# Mutating a nanobody against a YCII-related domain-containing protein

The target was a YCII-related domain-containing protein: MRYFFAVIANQQGEVLADHDEMTKIDAFNEKIEDAGQRVMAAGIASPDKAFTFDNRKGRNQRFSGQAINSEMFMAGFWVIEANNDTVAHALAAEASFACNRLIEVRPFLHQVINS

The starting nanobody, numbered sequentially along its chain, was: QVQLVESGGGLVQAGDSLRLSCAASGRTRGIVAMAWFRQAPGKEREFVAAIRWETGETYYADSVRGRFTISKDNAKNTVNLRMNSLKSEDTAIYYCAAVRPFLAVDPLKESGYLYWGQGTQVTVSS

Co-folded model of the target and the binder:
Amino acid sequence: MRYFFAVIANQQGEVLADHDEMTKIDAFNEKIEDAGQRVMAAGIASPDKAFTFDNRKGRNQRFSGQAINSEMFMAGFWVIEANNDTVAHALAAEASFACNRLIEVRPFLHQVINS
Amino acid sequence: QVQLVESGGGLVQAGDSLRLSCAASGRTRGIVAMAWFRQAPGKEREFVAAIRWETGETYYADSVRGRFTISKDNAKNTVNLRMNSLKSEDTAIYYCAAVRPFLAVDPLKESGYLYWGQGTQVTVSS
């Protein structure tokens, strides 16, 4: 089963990773790569690079910044392959410790990738 | 684990040019930046140049801007430093550095890099 791990960061001090965080993240990534649990992962730019498009019902609006008005933002993500929630949640705890950030875990709605 | 091996150092005269190379091996997928730092005897290691792997965006210390050029070779996982108009103050051990993490880091700081080569000596005599 596949899970989305959102790395959630606070703009007030969690924008850049420090050396300790980078070291732990690198080790965690090597572990899950070796275990076949990392489908994909990437860092994404901070909200100052974001644009929000709102074309619901043809509104044709564009805004600089993130869609949710919050100090929290998604700094990166993992796509994880795990047998069940127990395994996925254990991995999320490890990921949160490694990056020293919140990890929001959500399962994929469908197994489309397997078809 | 990423292993970095520098080459191309040597003894040259002031005004000469020199080309350094750094080859990355091991888990090179996911490298987001590579850089050159240098350390003269009795001094702190200082930033020289960096390149972002995906975009090719380059960064230079003010002391080398216009004289040094950093470039990459994606096919060989290699970063190069072409050093023109060398001066005696460029004498140092030159270190290659790399980083793989997927969160944002400062590419201009030594603390932004996890993997380091052994260094290659560049000596510029006047």

All structures described here, and all gains, losses and ties in binding, were computed rather than measured.

## The CDR3 loop and its flanks

Carrying Y113F, the binder was predicted to bind less well than its parent, the starting design. Y113, in the binder's CDR3 loop, had only grazed target H19 and M22, and the mutation removed just its hydroxyl group. The mutant could not be placed on the target with confidence, so contacts did not explain the loss.

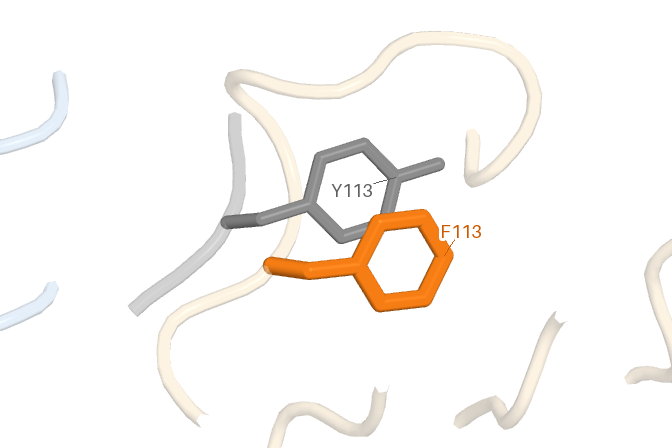
Binder mutation Y113F, with the old side chain gray and the new one orange; target residues, blue in other close-ups, are too distant to be drawn. Dashes in these pictures mark polar contacts in a single prediction; some don't hold up in repeat predictions, and the text doesn't count them.

Checked in silico, A104Y+L114F looked like a severe downgrade. In the parent, binder A104 made a backbone hydrogen bond with target A17, while binder L114 lay against the target's helical residues H19, M22, T23 and D26. The mutant gave no reliable pose. A bulky ring may have been hard to fit at either site, but neither mutation could be blamed individually.

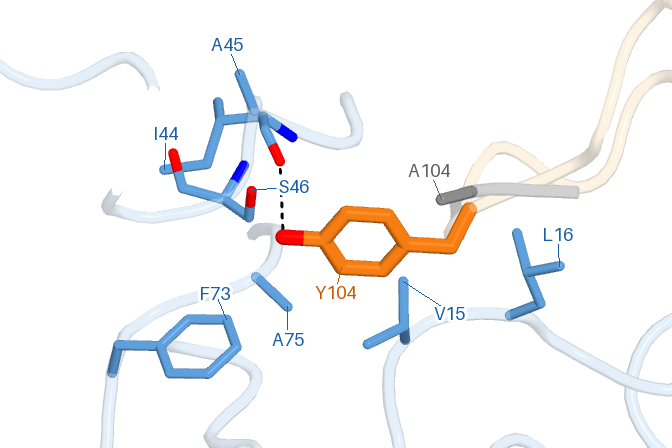
Binder mutation A104Y, with target V15, L16, I44, A45, S46, F73 and A75.

Swapping in F102S left the nanobody an about equally good binder in the prediction. Binder F102 had rested against target V7, I25, A42, G43, G76 and W78, a largely nonpolar patch formed mostly by strands. Serine kept only the contact with W78 and the backbone hydrogen bond to G43. Losing so much packing cost surprisingly little in this background, but the mutation was not adopted.

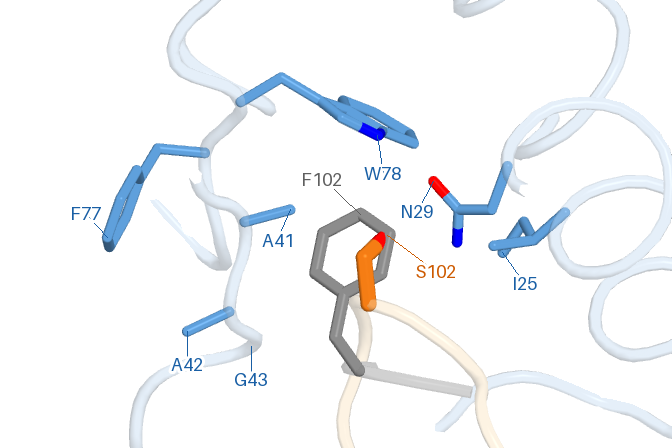
Binder mutation F102S, with target I25, N29, A41, A42, G43, F77 and W78.

With A104E, the modelled complex seemed about as tightly bound as before. The glutamate preserved the backbone hydrogen bond to target A17 and added packing against target L16. A bond between main chains does not require a particular side chain, which may explain the tolerance. The parent kept its alanine.

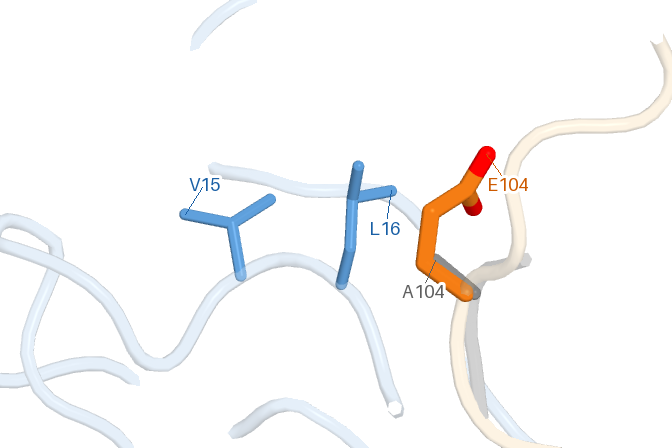
Binder mutation A104E beside target V15 and L16.

In predicted binding, the R100G+Y113F mutant was greatly impaired. Binder R100 had formed salt bridges with D26, E30 and E33, an acidic stretch of target helix. Glycine removed that positive charge and could also have loosened the loop, although no dependable pose was available to inspect. Since Y113F alone had done less harm, R100G probably added to the damage.

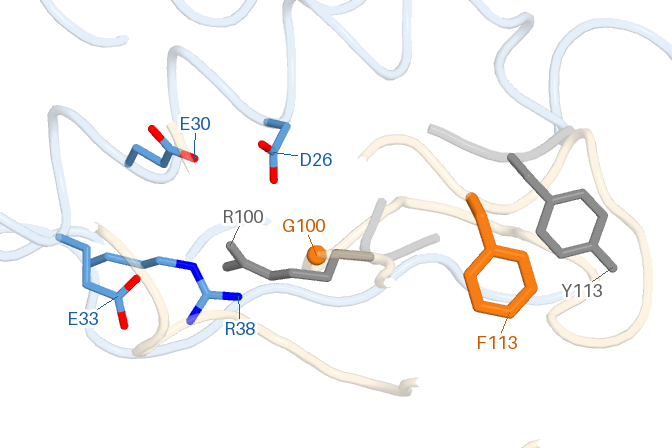
Binder mutations R100G+Y113F, with target D26, E30, E33 and R38.

Given S111T, the mutant was expected to roughly equal the parent in binding. Threonine, like serine, only brushed target H19 and M22, so its extra methyl group apparently found little to do. Elsewhere, binder L103 lost its packing on target A17. The starting design remained the parent.

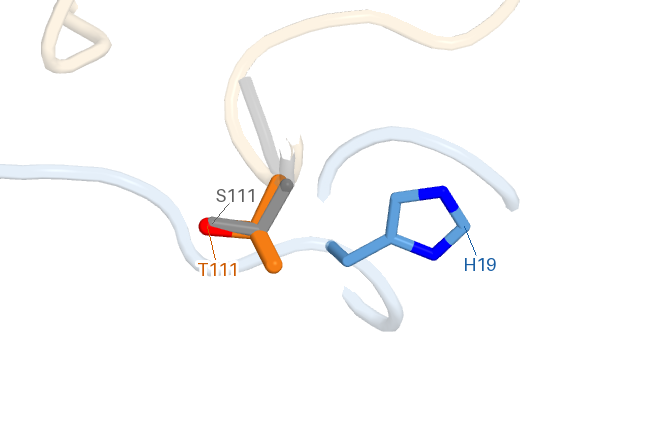
Binder mutation S111T near target H19.

## CDR1, CDR3 and the target's helical face

Carrying G30S+P101T, the binder was predicted to improve on the parent. In CDR1, G30 had made no lasting contact, whereas serine lightly touched target E33 and R38. In CDR3, P101 had packed on target M22, and threonine reached both M22 and I25. Binder R100 also gained packing on target D26, while binder L103 lost it on target A17.

Threonine's branched side chain may have suited the nonpolar surface of M22 and I25, but the credit could not be divided between the mutations. Both were carried forward in the new parent.

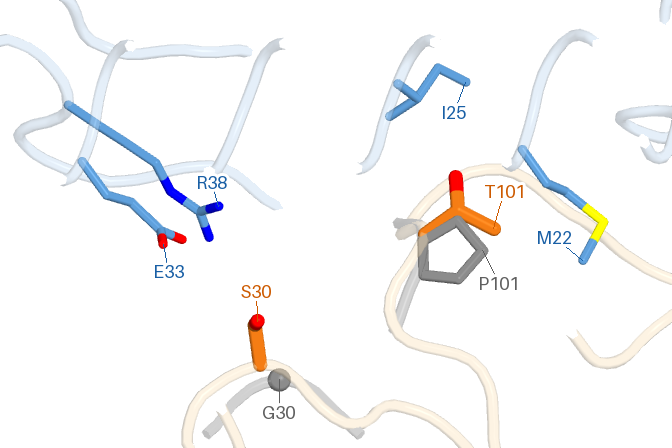
Binder mutations G30S+P101T, with target M22, I25, E33 and R38.

Evaluated computationally, S111R+L114I looked like a step down in binding. Arginine at binder position 111 stayed as marginal to target H19 and M22 as serine had been. At 114, isoleucine kept leucine's packing on target M22 and D26 but lost H19, perhaps because it branches closer to the backbone. Binder F102 and L103 regained contacts with target V7 and A17, respectively. Either mutation could have caused the decline, and both were dropped.

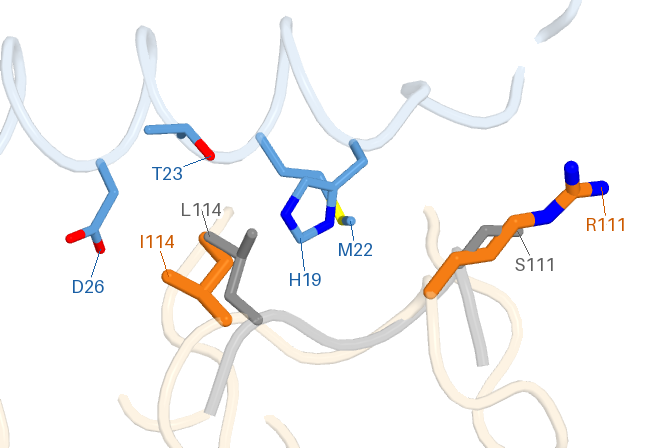
Binder mutations S111R+L114I, with target H19, M22, T23 and D26.

Swapping Y113F into this parent left a weaker predicted binder, as it had before. Both rings merely skimmed target H19 and M22. The mutant even gained packing between binder F102 and target V7, along with a backbone hydrogen bond from binder S111 to target H19. The contacts therefore did not account for the repeated preference for tyrosine, which was retained.

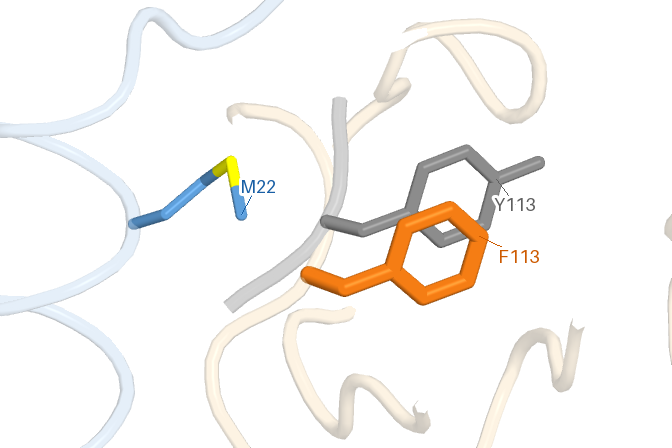
Binder mutation Y113F near target M22.

## The middle of CDR3

With L103G, the modelled complex seemed more loosely bound. Binder L103 had packed against target I25, A75 and R101, whereas glycine made only glancing contact with target M22. Its neighbours in the binder suffered too: R100 lost packing on target D26, T101 lost target M22, and A104 lost its backbone bond to target A17. The leucine probably both filled space and steadied the loop, and it stayed in the parent.

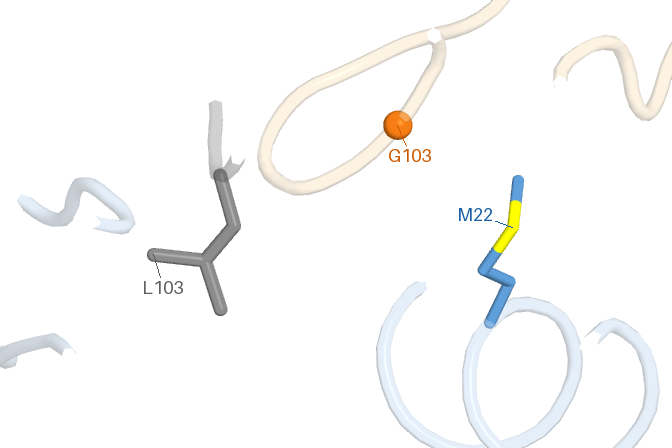
Binder mutation L103G near target M22, with the old binder laid onto the new pose.

As for computed binding, the L108V mutant was essentially unchanged. Neither side chain held a steady contact with the target, consistent with a position outside the interface. Binder R100, F102 and L103 gained packing on target E30, V7 and A17, respectively, yet those additions brought no clear benefit. The mutation was not kept.

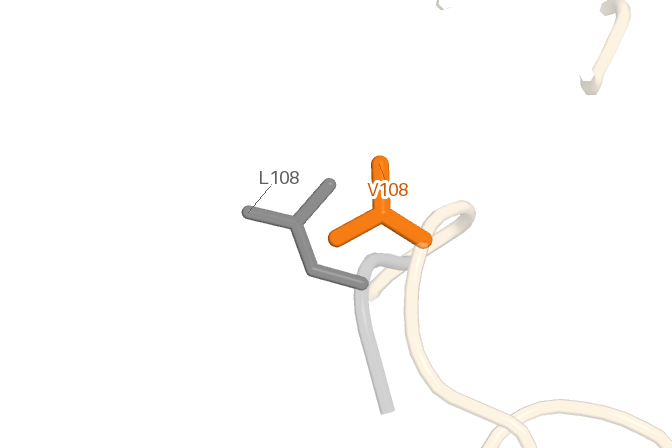
Binder mutation L108V, with no target residue near enough to be drawn.

## The CDR1 edge

Given S30P, the mutant was expected to surpass the parent in binding. Binder S30 had grazed target E33 and R38, and proline grazed only E33. Farther away, binder Y113 gained a backbone hydrogen bond to target H19, while target D26 lost its salt bridge with binder R100 and its packing with binder L114. Proline restricts the backbone and may have favored a useful CDR1 shape, since the mixed contact changes offered no clear explanation. This mutant became the parent.

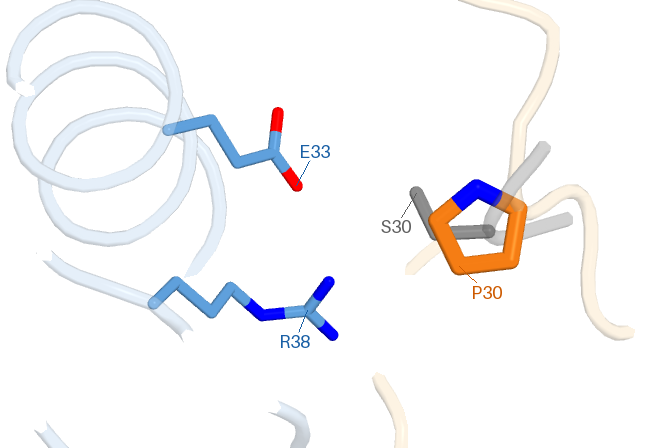
Binder mutation S30P beside target E33 and R38.

## The target's strands and the surrounding binder loop

Carrying F102S, the binder was impaired in predicted binding relative to the new parent. Here binder F102 had packed on target A41, A42, G43 and W78, while serine offered only a contact with W78 and a backbone bond to G43. Binder T101 also lost target M22 and I25, and binder Y113 lost its bond to target H19.

New contacts from binder P30, R100 and L103 to target R38, D26 and V7, respectively, evidently did not compensate. A mutation tolerated in the starting design now carried a cost, and it was set aside.

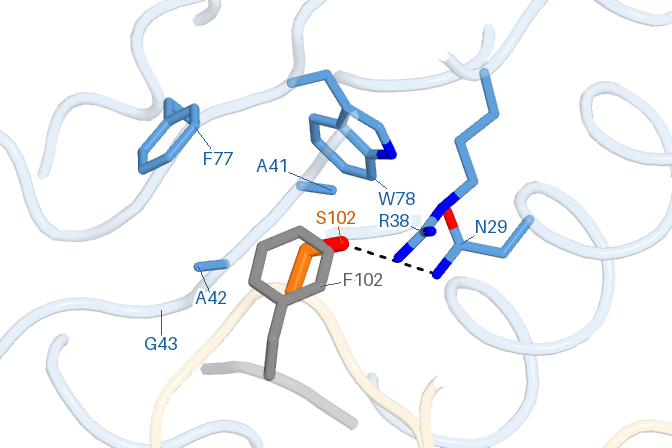
Binder mutation F102S, with target N29, R38, A41, A42, G43, F77 and W78.

Checked in silico, P107L looked like a binding upgrade. Neither proline nor leucine made a persistent contact with the target, so the effect was presumably indirect. Binder L103 gained packing on target V7, while binder R100 lost its salt bridge to target E33. Removing the proline may have let CDR3 settle differently against the target's strands. The mutation was carried into the parent.

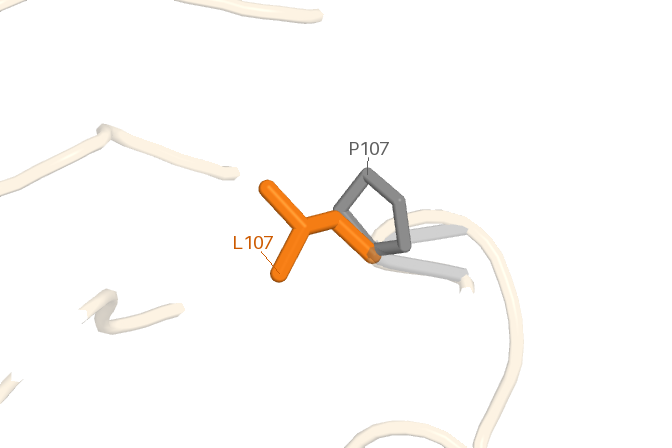
Binder mutation P107L, with no target residue close enough to appear.

Swapping F102S into that parent left a far weaker predicted binder. Phenylalanine had packed on target A41, A42, G43 and W78 and made the backbone bond to G43, whereas serine scarcely reached A42 and G43. Binder T101 lost its packing on target M22 and its hydrogen bond to target D26, and binder L103 exchanged target A75 for G43.

Binder R100 recovered salt bridges with target D26 and E33, but they did not rescue the mutant. The loop appeared to have grown more dependent on the aromatic ring as other mutations accumulated, and F102 was retained.

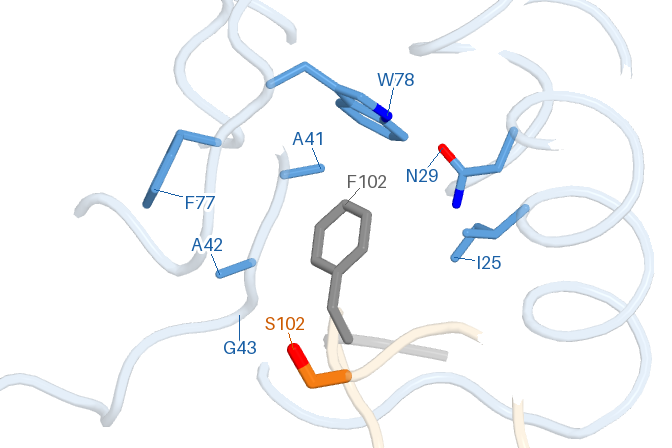
Binder mutation F102S among target I25, N29, A41, A42, G43, F77 and W78.

## The whole interface

The best design carried G30P+P101T+P107L, with position 30 having passed through serine. It was predicted to bind far better than the starting nanobody, and its interface was modelled with moderate confidence.

Its sequence was: QVQLVESGGGLVQAGDSLRLSCAASGRTRPIVAMAWFRQAPGKEREFVAAIRWETGETYYADSVRGRFTISKDNAKNTVNLRMNSLKSEDTAIYYCAAVRTFLAVDLLKESGYLYWGQGTQVTVSS

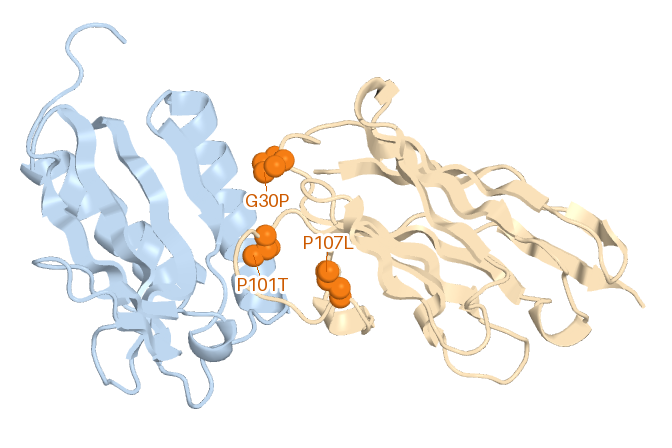
The whole final complex, with the target pale blue, the binder pale orange and the side chains that differ from the start as orange spheres.

For this target, the predictions favored a CDR3 with a hydrophobic centre. Phenylalanine at binder position 102 covered target A41, A42, G43 and W78, while leucine at 103 packed on target V7, I25, A75 and R101. Backbone hydrogen bonds joined binder 102 to target G43 and binder 104 to target A17, with either alanine or glutamate acceptable at 104. Threonine at binder 101, though never tested alone, combined packing on target M22 and I25 with a hydrogen bond to D26.

Around that centre, the favored design met the target's acidic helical face with positive charge. Binder R27 paired with target E30, E33 and D34, and binder R100 with E30. Binder V105 and L114 packed on target M22, binder Y115 hydrogen-bonded to target D26, and binder S111 and Y113 made backbone bonds to target H19. The predictions also preferred proline at binder 30 and leucine at 107, probably for their effects on loop shape.

They disfavored trimming binder L103 to glycine, removing the hydroxyl of Y113 and, in the improved parents, replacing F102 with serine. A104Y+L114F, S111R+L114I and R100G+Y113F were likewise combinations to avoid. Overall, the predictions favored keeping large nonpolar side chains at the centre and arginines beside the acidic helix, while varying the loop residues that support them.